# Shaping an antibody against elongation factor 1-gamma

The target is the GST C-terminal domain of human elongation factor 1-gamma: TPEAAAQVVQWVSFADSDIVPPASTWVFPTLGIMHHNKQATENAKEEVRRILGLLDAYLKTRTFLVGERVTLADITVVCTLLWLYKQVLEPSFRQAFPNTNRWFLTCINQPQFRAVLGEVKLCEKMAQF

The starting antibody Fv, numbered sequentially along each chain, is: VH: QVQLQQSGPRLVRPSQTLSLTCAISGDSISKSGRIWNWIRQSPSRGLEWLGYTLVGVGWDNDYAVSVKSRITVNPDTSRNQFTLQLNSVTPEDTALYYCARTYGTPELDYWGQGTLVTVSS VL: QSALTQPASVSGSPGQSITISCTGTSSVVGASPFVSWYQQHPDKAPKVLLYYANKRPSGVSSRFSGSKSGNTASLTISGLQAEDQADYHCSSLTILLKHVFGGGTKLTVL

Computed backbone of the complex, before any changes:
């Protein structure tokens, strides 16, 4: 519907504008492809915590971000969170966001995600700099 | 100091597998913080990133969607090199192939010399 | 259709300044610090001119400068010289560690 299409566009824009900057600021230094700045990393962690909390509240009563099936919204947001989950979101950090975690795991196990992402192993211990 | 030396065939027949090797000197494939990339260039598509191998928590690989069903990039730590395999090639895979490194900053800082691969009967 | 849009060609006379644009989305340009520029002469591999949109590696002339406004990154070449005649590529590194490239710009020095 037009309403669902508008929601998809909003989530895609949110991912690009709000998720990507703090996600990359935190994760890329752990991969050695960006300079580590301690204050920037701490600020990015707090912004990621806020975003994961927002998603967690939204997903409390929903399986997917828009409607009742996977859309571009889910694909886009999962992709922006992928390296966070692989590299830094250890259990003690991510346990605060059970609905976001459930949603993420549900998505990466769908056939269309597995075909693109393969097996995704979640971080057990936060990567260091 | 870092040099990437490419090798592999220049002519491959359709439906066969294209295999290229990138040997590394002045750096190590097994050190973390490096991303080892394959890129190709053709007049019709320009520069096109194909895939990488890297060491994160463990070895990780990812590929461009356009080739993901046919491509493999493998590290070879014993020989300090990494390879590209592209299966089931067609004439549209004719291109100049490069390997390149990402390290410390996001750009591709060192490139191999390039290997022109022609796919034809 | 590349994720980054560059003009197909630009031209200038020796001594002039020229600017090459690279337009994309917020994720690859506007909000991204990971925009890079490459110079490529015929039969040569690309060579880094700029990273982080405007930082020059050691050995790159200060005649090359970069800027970013909104979702457009720009490469400016001042004091144009004959040897600047080459192809110029913009790129960005995505959150999935994938490199994306513009279509390239051929610079002709008249």
């Amino acid at each position: 519907t037009p309403e669902a299409a508008a929601q998809v566009v909003q989530w895609v824009s949110f991912a690009d504008s709000d998720i990507v900057p703090p996600a990359s600021t935190w994760v890329f230094p752990t991969l050695g492809i960006m300079h580590h700045n301690k204050q920037a990393t701490e600020n990015a962690k707090e912004e990621v915590r806020r975003i994961l909390g927002l998603l967690d509240a939204y997903l409390k009563t929903r399986t997917f971000l828009v409607g009742e099936r996977v859309t571009l919204a889910d694909i886009t947001v999962v992709c922006t969170l992928l390296w966070l989950y692989k590299q830094v979101l250890e259990p003690s950090f991510r346990q605060a966001f059970p609905n976001t975690n459930r949603w993420f795991l549900t998505c990466i196990n769908q056939p269309q995600f597995r075909a693109v992402l393969g097996e995704v192993k979640l971080c057990e211990k936060m990567a260091q700099f | 100091q870092v040099q990437l030396q490419q090798s592999g065939p220049r002519l491959v027949r359709p439906s066969q597998t294209l295999s290229l090797t990138c040997a590394i000197s002045g750096d190590s494939i097994s050190k973390s913080g490096r991303i080892w990339n394959w890129i190709r260039q053709s007049p019709s598509r320009g520069l096109e990133w194909l895939g990488y191998t890297l060491v994160g928590v463990g070895w990780d690989n990812d590929y461009a969607v356009s080739v993901k069903s046919r491509i493999t990039v493998n590290p070879d730590t014993s020989r300090n090199q990494f390879t590209l395999q592209l299966n089931s090639v067609t004439p549209e895979d004719t291109a100049l192939y490069y390997c390149a490194r990402t390290y410390g900053t996001p750009e591709l800082d060192y490139w191999g010399q390039g290997t022109l691969v022609t796919v034809s009967s | 259709q590349s994720a980054l849009t560059q003009p197909a060609s630009v031209s200038g006379s020796p001594g002039q300044s020229i600017t090459i644009s690279c337009t994309g989305t917020s994720s690859v340009v506007g909000a991204s610090p990971f925009v890079s520029w490459y110079q490529q002469h015929p039969d040569k591999a690309p060579k880094v001119l700029l990273y982080y949109a405007n930082k020059r590696p050691s050995g790159v002339s200060s005649r090359f400068s970069g800027s970013k406004s909104g979702n457009t990154a720009s490469l400016t070449i001042s004091g144009l010289q004959a040897e600047d005649q080459a192809d110029y590529h913009c790129s960005s590194l995505t959150i999935l560690l994938k490199h994306v490239f513009g279509g390239g710009t051929k610079l002709t020095v008249l």

All structures here are predicted, and each mutation's effect comes from comparing modelled interfaces rather than from measurement.

## CDR-H3 and CDR-H1 around target G32 and I33

Q: What does heavy-chain Y103G do in CDR-H3?

A: Predicted affinity rises, and this variant becomes the current lead. The tyrosine only grazes target G32, and the glycine makes no lasting contact. Elsewhere, light-chain I95 loses its packing against target F28. These contacts do not explain the gain, though shedding a bulky, little-used ring may let the loop settle more comfortably.

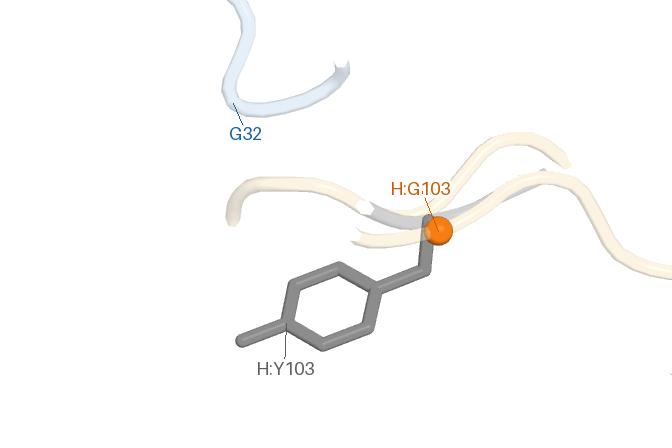
Heavy-chain Y103G beside target G32, with the old side chain in gray, the new residue in orange and the target in blue. The close-ups each come from a single predicted structure, whose polar contacts are dashed; a bond that most other predictions lack is treated as absent in the text.

Q: How does heavy-chain T102L fare next door?

A: It underperforms the current lead in silico, so threonine stays. Both residues rest against target I33. With leucine, CDR-H2 gains contacts while the light chain loses packing on target D16, A23 and F28. The larger side chain may shift how the whole antibody sits.

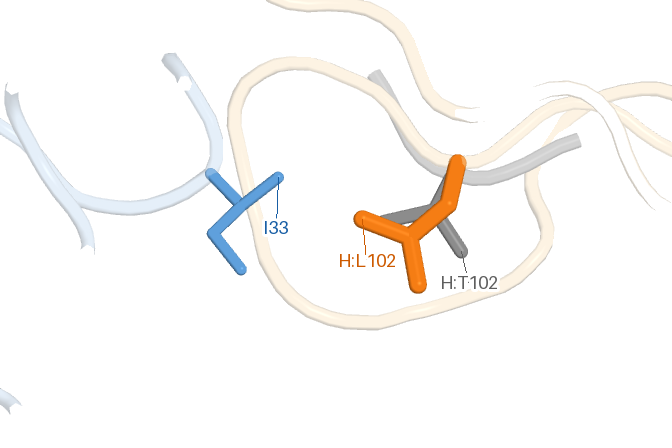
Heavy-chain T102L with target I33.

Q: What follows from heavy-chain G33K in CDR-H1?

A: The mutation is computed to be slightly favorable and joins the current lead. Glycine merely brushes target L31, G32 and I33. Lysine lies against target L31 and hydrogen-bonds to the backbone of target Q128, work that suits a long hydrocarbon stem with an amino tip. Neighboring heavy-chain R34 gains a hydrogen bond to the target G32 backbone as heavy-chain G104 loses its own, a trade that may limit the benefit.

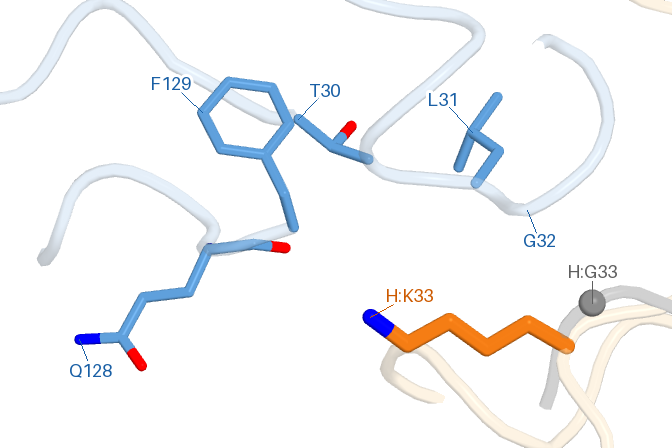
Heavy-chain G33K among target T30, L31, G32, Q128 and F129.

Q: Back in CDR-H3, what is the effect of heavy-chain P106S?

A: Predicted affinity holds about level, and the current lead is unchanged. Proline packs against target I33, whereas serine forms a backbone-to-backbone hydrogen bond with it. Unlike proline, serine has a backbone NH to donate, but the new bond may only repay the lost packing.

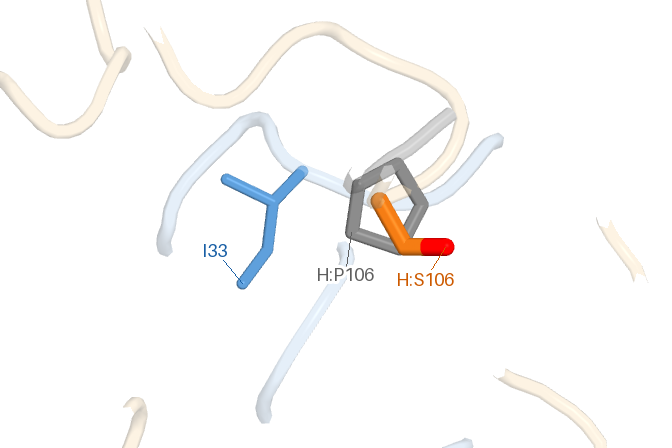
Heavy-chain P106S next to target I33.

## CDR-H2 and CDR-H3 facing target L31, I33 and W83

Q: What happens when heavy-chain V57E puts an acid in CDR-H2?

A: The variant performs about the same in silico and is not kept. Valine leans on target L31, while glutamate finds no stable partner. Heavy-chain K33 meanwhile gains a hydrogen bond to the target T30 backbone. The valine contact appears dispensable, or at least replaceable.

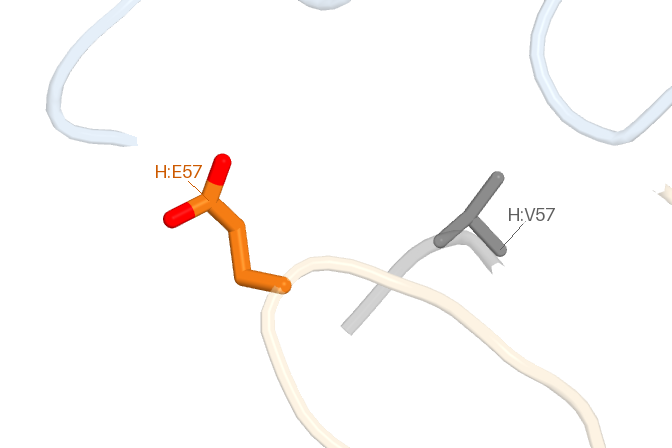
Heavy-chain V57E, with the old binder laid onto the new pose and no target residue near enough to draw.

Q: And if heavy-chain D60R reverses a charge in the same loop?

A: Predicted affinity falls sharply, so aspartate remains. It packs against target W83 and forms a salt bridge with target K86. Arginine keeps the packing and hydrogen-bonds to target Q87, but the bridge is gone, as are heavy-chain contacts with target L31, I33 and Q128. A long, positive side chain near the target's lysine plausibly causes repulsion and unsettles the neighboring loops.

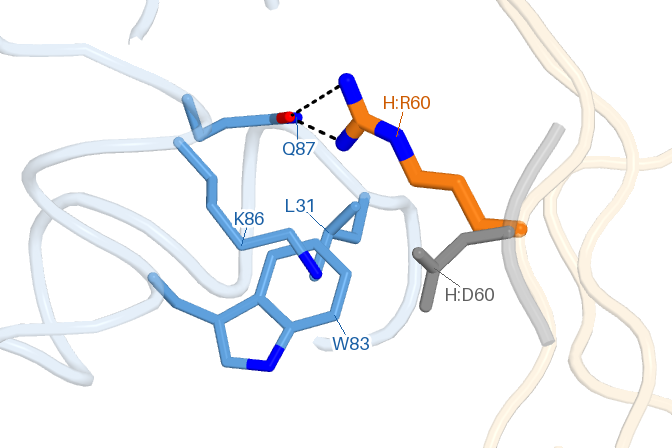
Heavy-chain D60R with target L31, W83, K86 and Q87.

Q: How does CDR-H3 respond to heavy-chain T102W?

A: This mutation is expected to hurt greatly and is dropped. Tryptophan touches target I33 just as threonine does, but CDR-H1 suffers: heavy-chain K33 and R34 lose their hydrogen bonds to target Q128 and G32, and heavy-chain I35 comes off target I33. Together with the leucine variant, this suggests a site with little room for bulk.

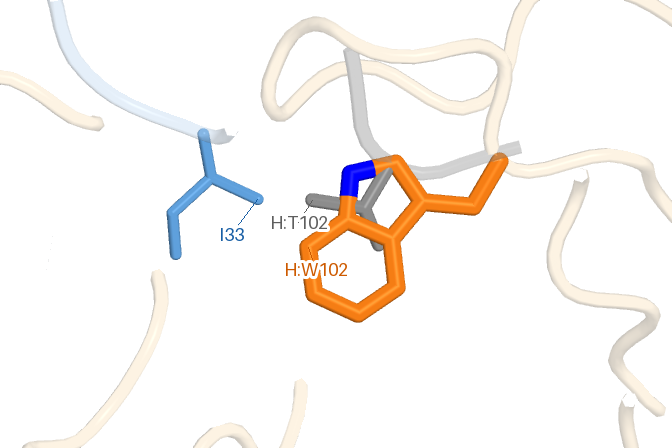
Heavy-chain T102W beside target I33.

Q: What about heavy-chain V57L, which lengthens a hydrophobic side chain in CDR-H2?

A: It is computed to be unfavorable, and valine stays. Leucine gives up valine's packing on target L31 and only skims target T30, Q87 and A127. Light-chain I95 also slips off target A23. Glutamate loses the L31 contact without penalty, so the likelier trouble is fitting leucine's particular shape.

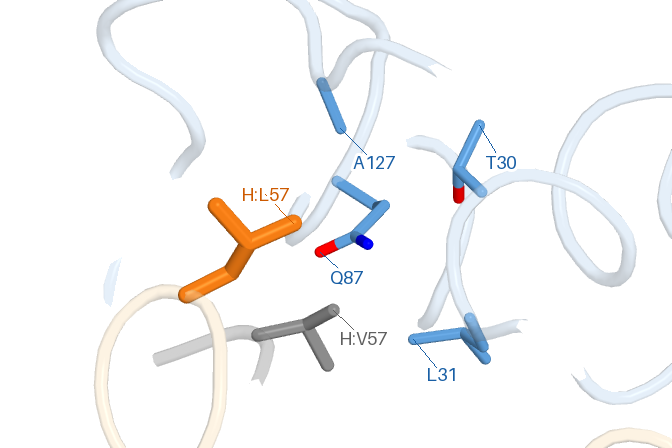
Heavy-chain V57L among target T30, L31, Q87 and A127.

## CDR-L3 and the heavy-chain loops around it

Q: What does light-chain T94M do in CDR-L3?

A: Predicted affinity scarcely moves, and the mutation is left behind. Threonine and methionine both make only glancing contact with target F28, so the longer side chain apparently finds no new surface to cover.

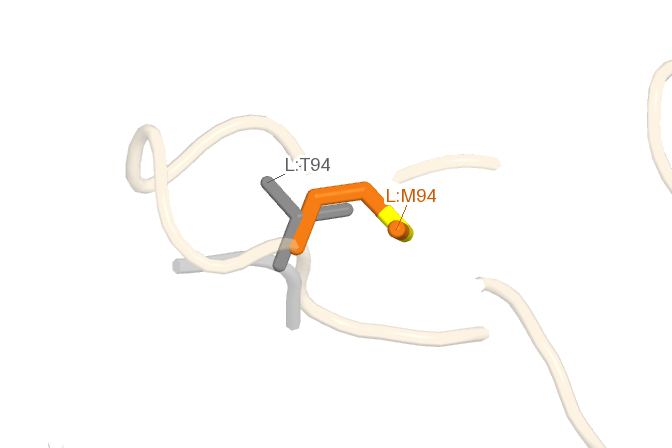
Light-chain T94M, with no target residue close enough to show.

Q: How do heavy-chain P106S + light-chain K98R fare together?

A: The pair slightly outperforms the current lead in silico, and both mutations are carried forward. Serine again exchanges packing on target I33 for a backbone hydrogen bond. In CDR-L3, lysine has no consistent partner, whereas arginine, with its broad hydrogen-donating head, bonds to the backbone of target V116. Heavy-chain V57 also moves from target L31 to Q87 and A127. Since the serine mutation alone is neutral, arginine probably supplies the gain, though it may need the serine to do so.

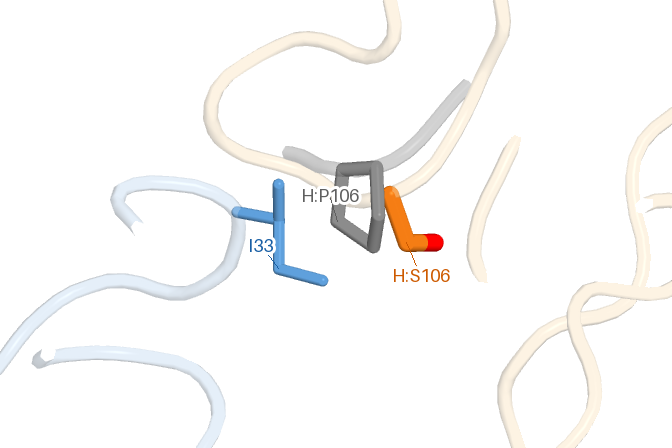
Heavy-chain P106S in the paired variant, with target I33.

Q: What comes of heavy-chain D60M, which makes this CDR-H2 position uncharged?

A: It is computed to be roughly neutral, so the current lead keeps aspartate. Methionine preserves the packing on target W83 without the salt bridge to target K86, while heavy-chain V65 and K68 gain packing on target V116 and A115. The bridge therefore seems optional, and arginine's penalty more likely reflects its own charge or shape.

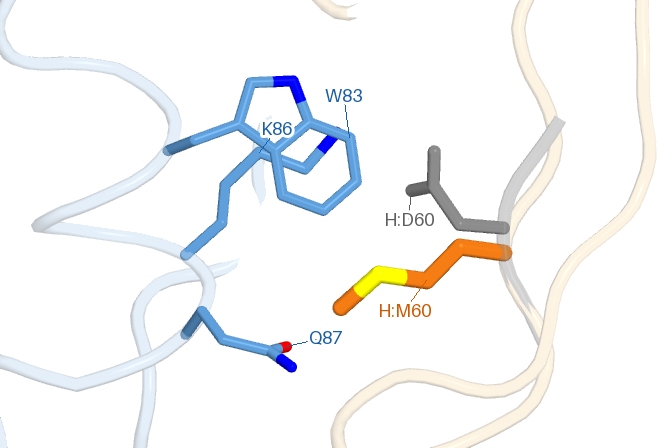
Heavy-chain D60M with target W83, K86 and Q87.

Q: What happens when light-chain I95L swaps one isomer for another in CDR-L3?

A: The variant underperforms by a wide margin in silico and is set aside. Isoleucine sits against target S24, F28 and T80. Leucine keeps those partners and adds target V20, yet heavy-chain K33, I35 and L54 lose their holds on target Q128, I33 and W83, respectively. Moving the side chain's branch point may tilt the antibody, so that a good local fit costs contacts farther away.

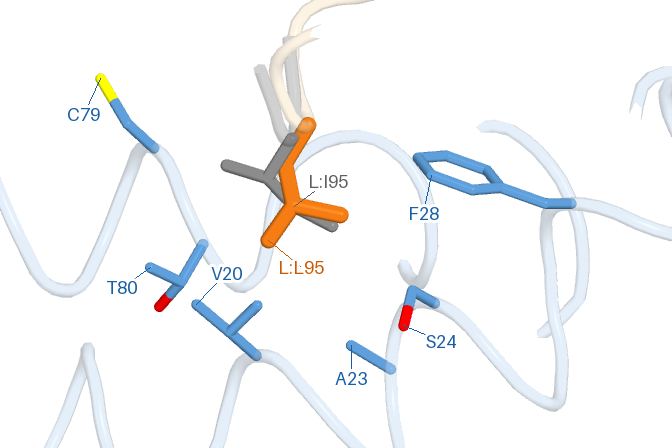
Light-chain I95L among target V20, A23, S24, F28, C79 and T80.

Q: What results from heavy-chain T105I + light-chain L96M, in CDR-H3 and CDR-L3?

A: The pair is expected neither to help nor to hurt, and is not adopted. Heavy-chain position 105 only brushes target I33 with either residue. On the light chain, methionine covers target C79, L82 and L117 just as leucine does. That hydrophobic patch seems to accept both, although neither mutation is tested alone.

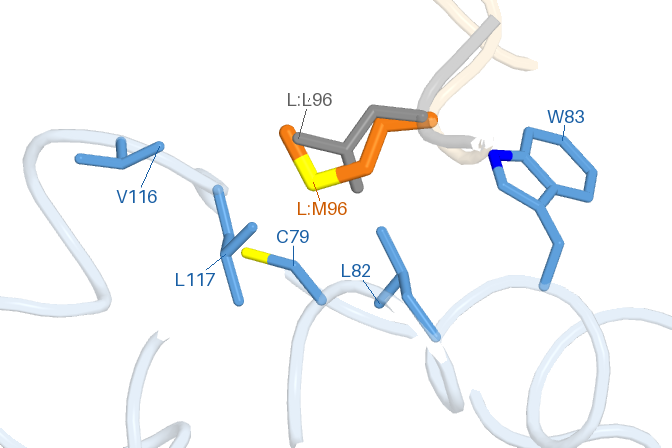
Light-chain L96M with target C79, L82, W83, V116 and L117.

Q: How does CDR-L3 respond to light-chain L93D?

A: Predicted affinity falls steeply, and leucine stays. It lightly touches target F28 and I33, while aspartate retains only the faint I33 contact. Heavy-chain K33 and V57 lose hydrogen bonds to target Q128 and Q87, and heavy-chain I35 leaves target I33. A carboxylate is costly to strip of water, so placing one beside these hydrophobic residues may disrupt the wider interface.

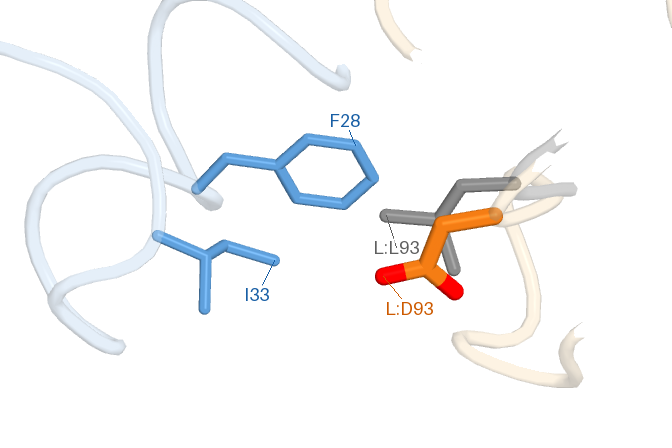
Light-chain L93D near target F28 and I33.

## The whole interface

The best design carries heavy-chain G33K + Y103G + P106S and light-chain K98R. It far outperforms the starting antibody in silico, and its interface is predicted with confidence.

Its sequence is: VH: QVQLQQSGPRLVRPSQTLSLTCAISGDSISKSKRIWNWIRQSPSRGLEWLGYTLVGVGWDNDYAVSVKSRITVNPDTSRNQFTLQLNSVTPEDTALYYCARTGGTSELDYWGQGTLVTVSS VL: QSALTQPASVSGSPGQSITISCTGTSSVVGASPFVSWYQQHPDKAPKVLLYYANKRPSGVSSRFSGSKSGNTASLTISGLQAEDQADYHCSSLTILLRHVFGGGTKLTVL

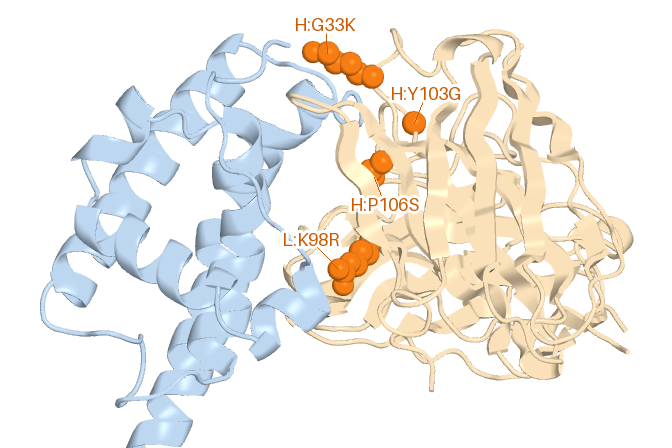
The final complex, with the target in pale blue, the binder in pale orange and side chains that differ from the start as orange spheres.

The predictions favor a hydrophobic center built on CDR-L3. Light-chain I95 meets target S24, F28 and T80; light-chain L96 covers target C79, L82 and L117; and light-chain L97 lies against target F28, L31 and W83. Light-chain F34 adds packing on target F28, heavy-chain I35 and T102 on target I33, and heavy-chain L54 and D60 on target W83.

Around that center, the models modestly favor long hydrogen-bond donors that reach the target's backbone: lysine at heavy-chain 33 and, at least alongside heavy-chain S106, arginine at light-chain 98. They prefer glycine to tyrosine at heavy-chain 103 and accept either aspartate or methionine at heavy-chain 60.

The changes they disfavor are bulk at heavy-chain 102, arginine at heavy-chain 60, aspartate at light-chain 93, and even the seemingly mild switch to leucine at heavy-chain 57 or light-chain 95.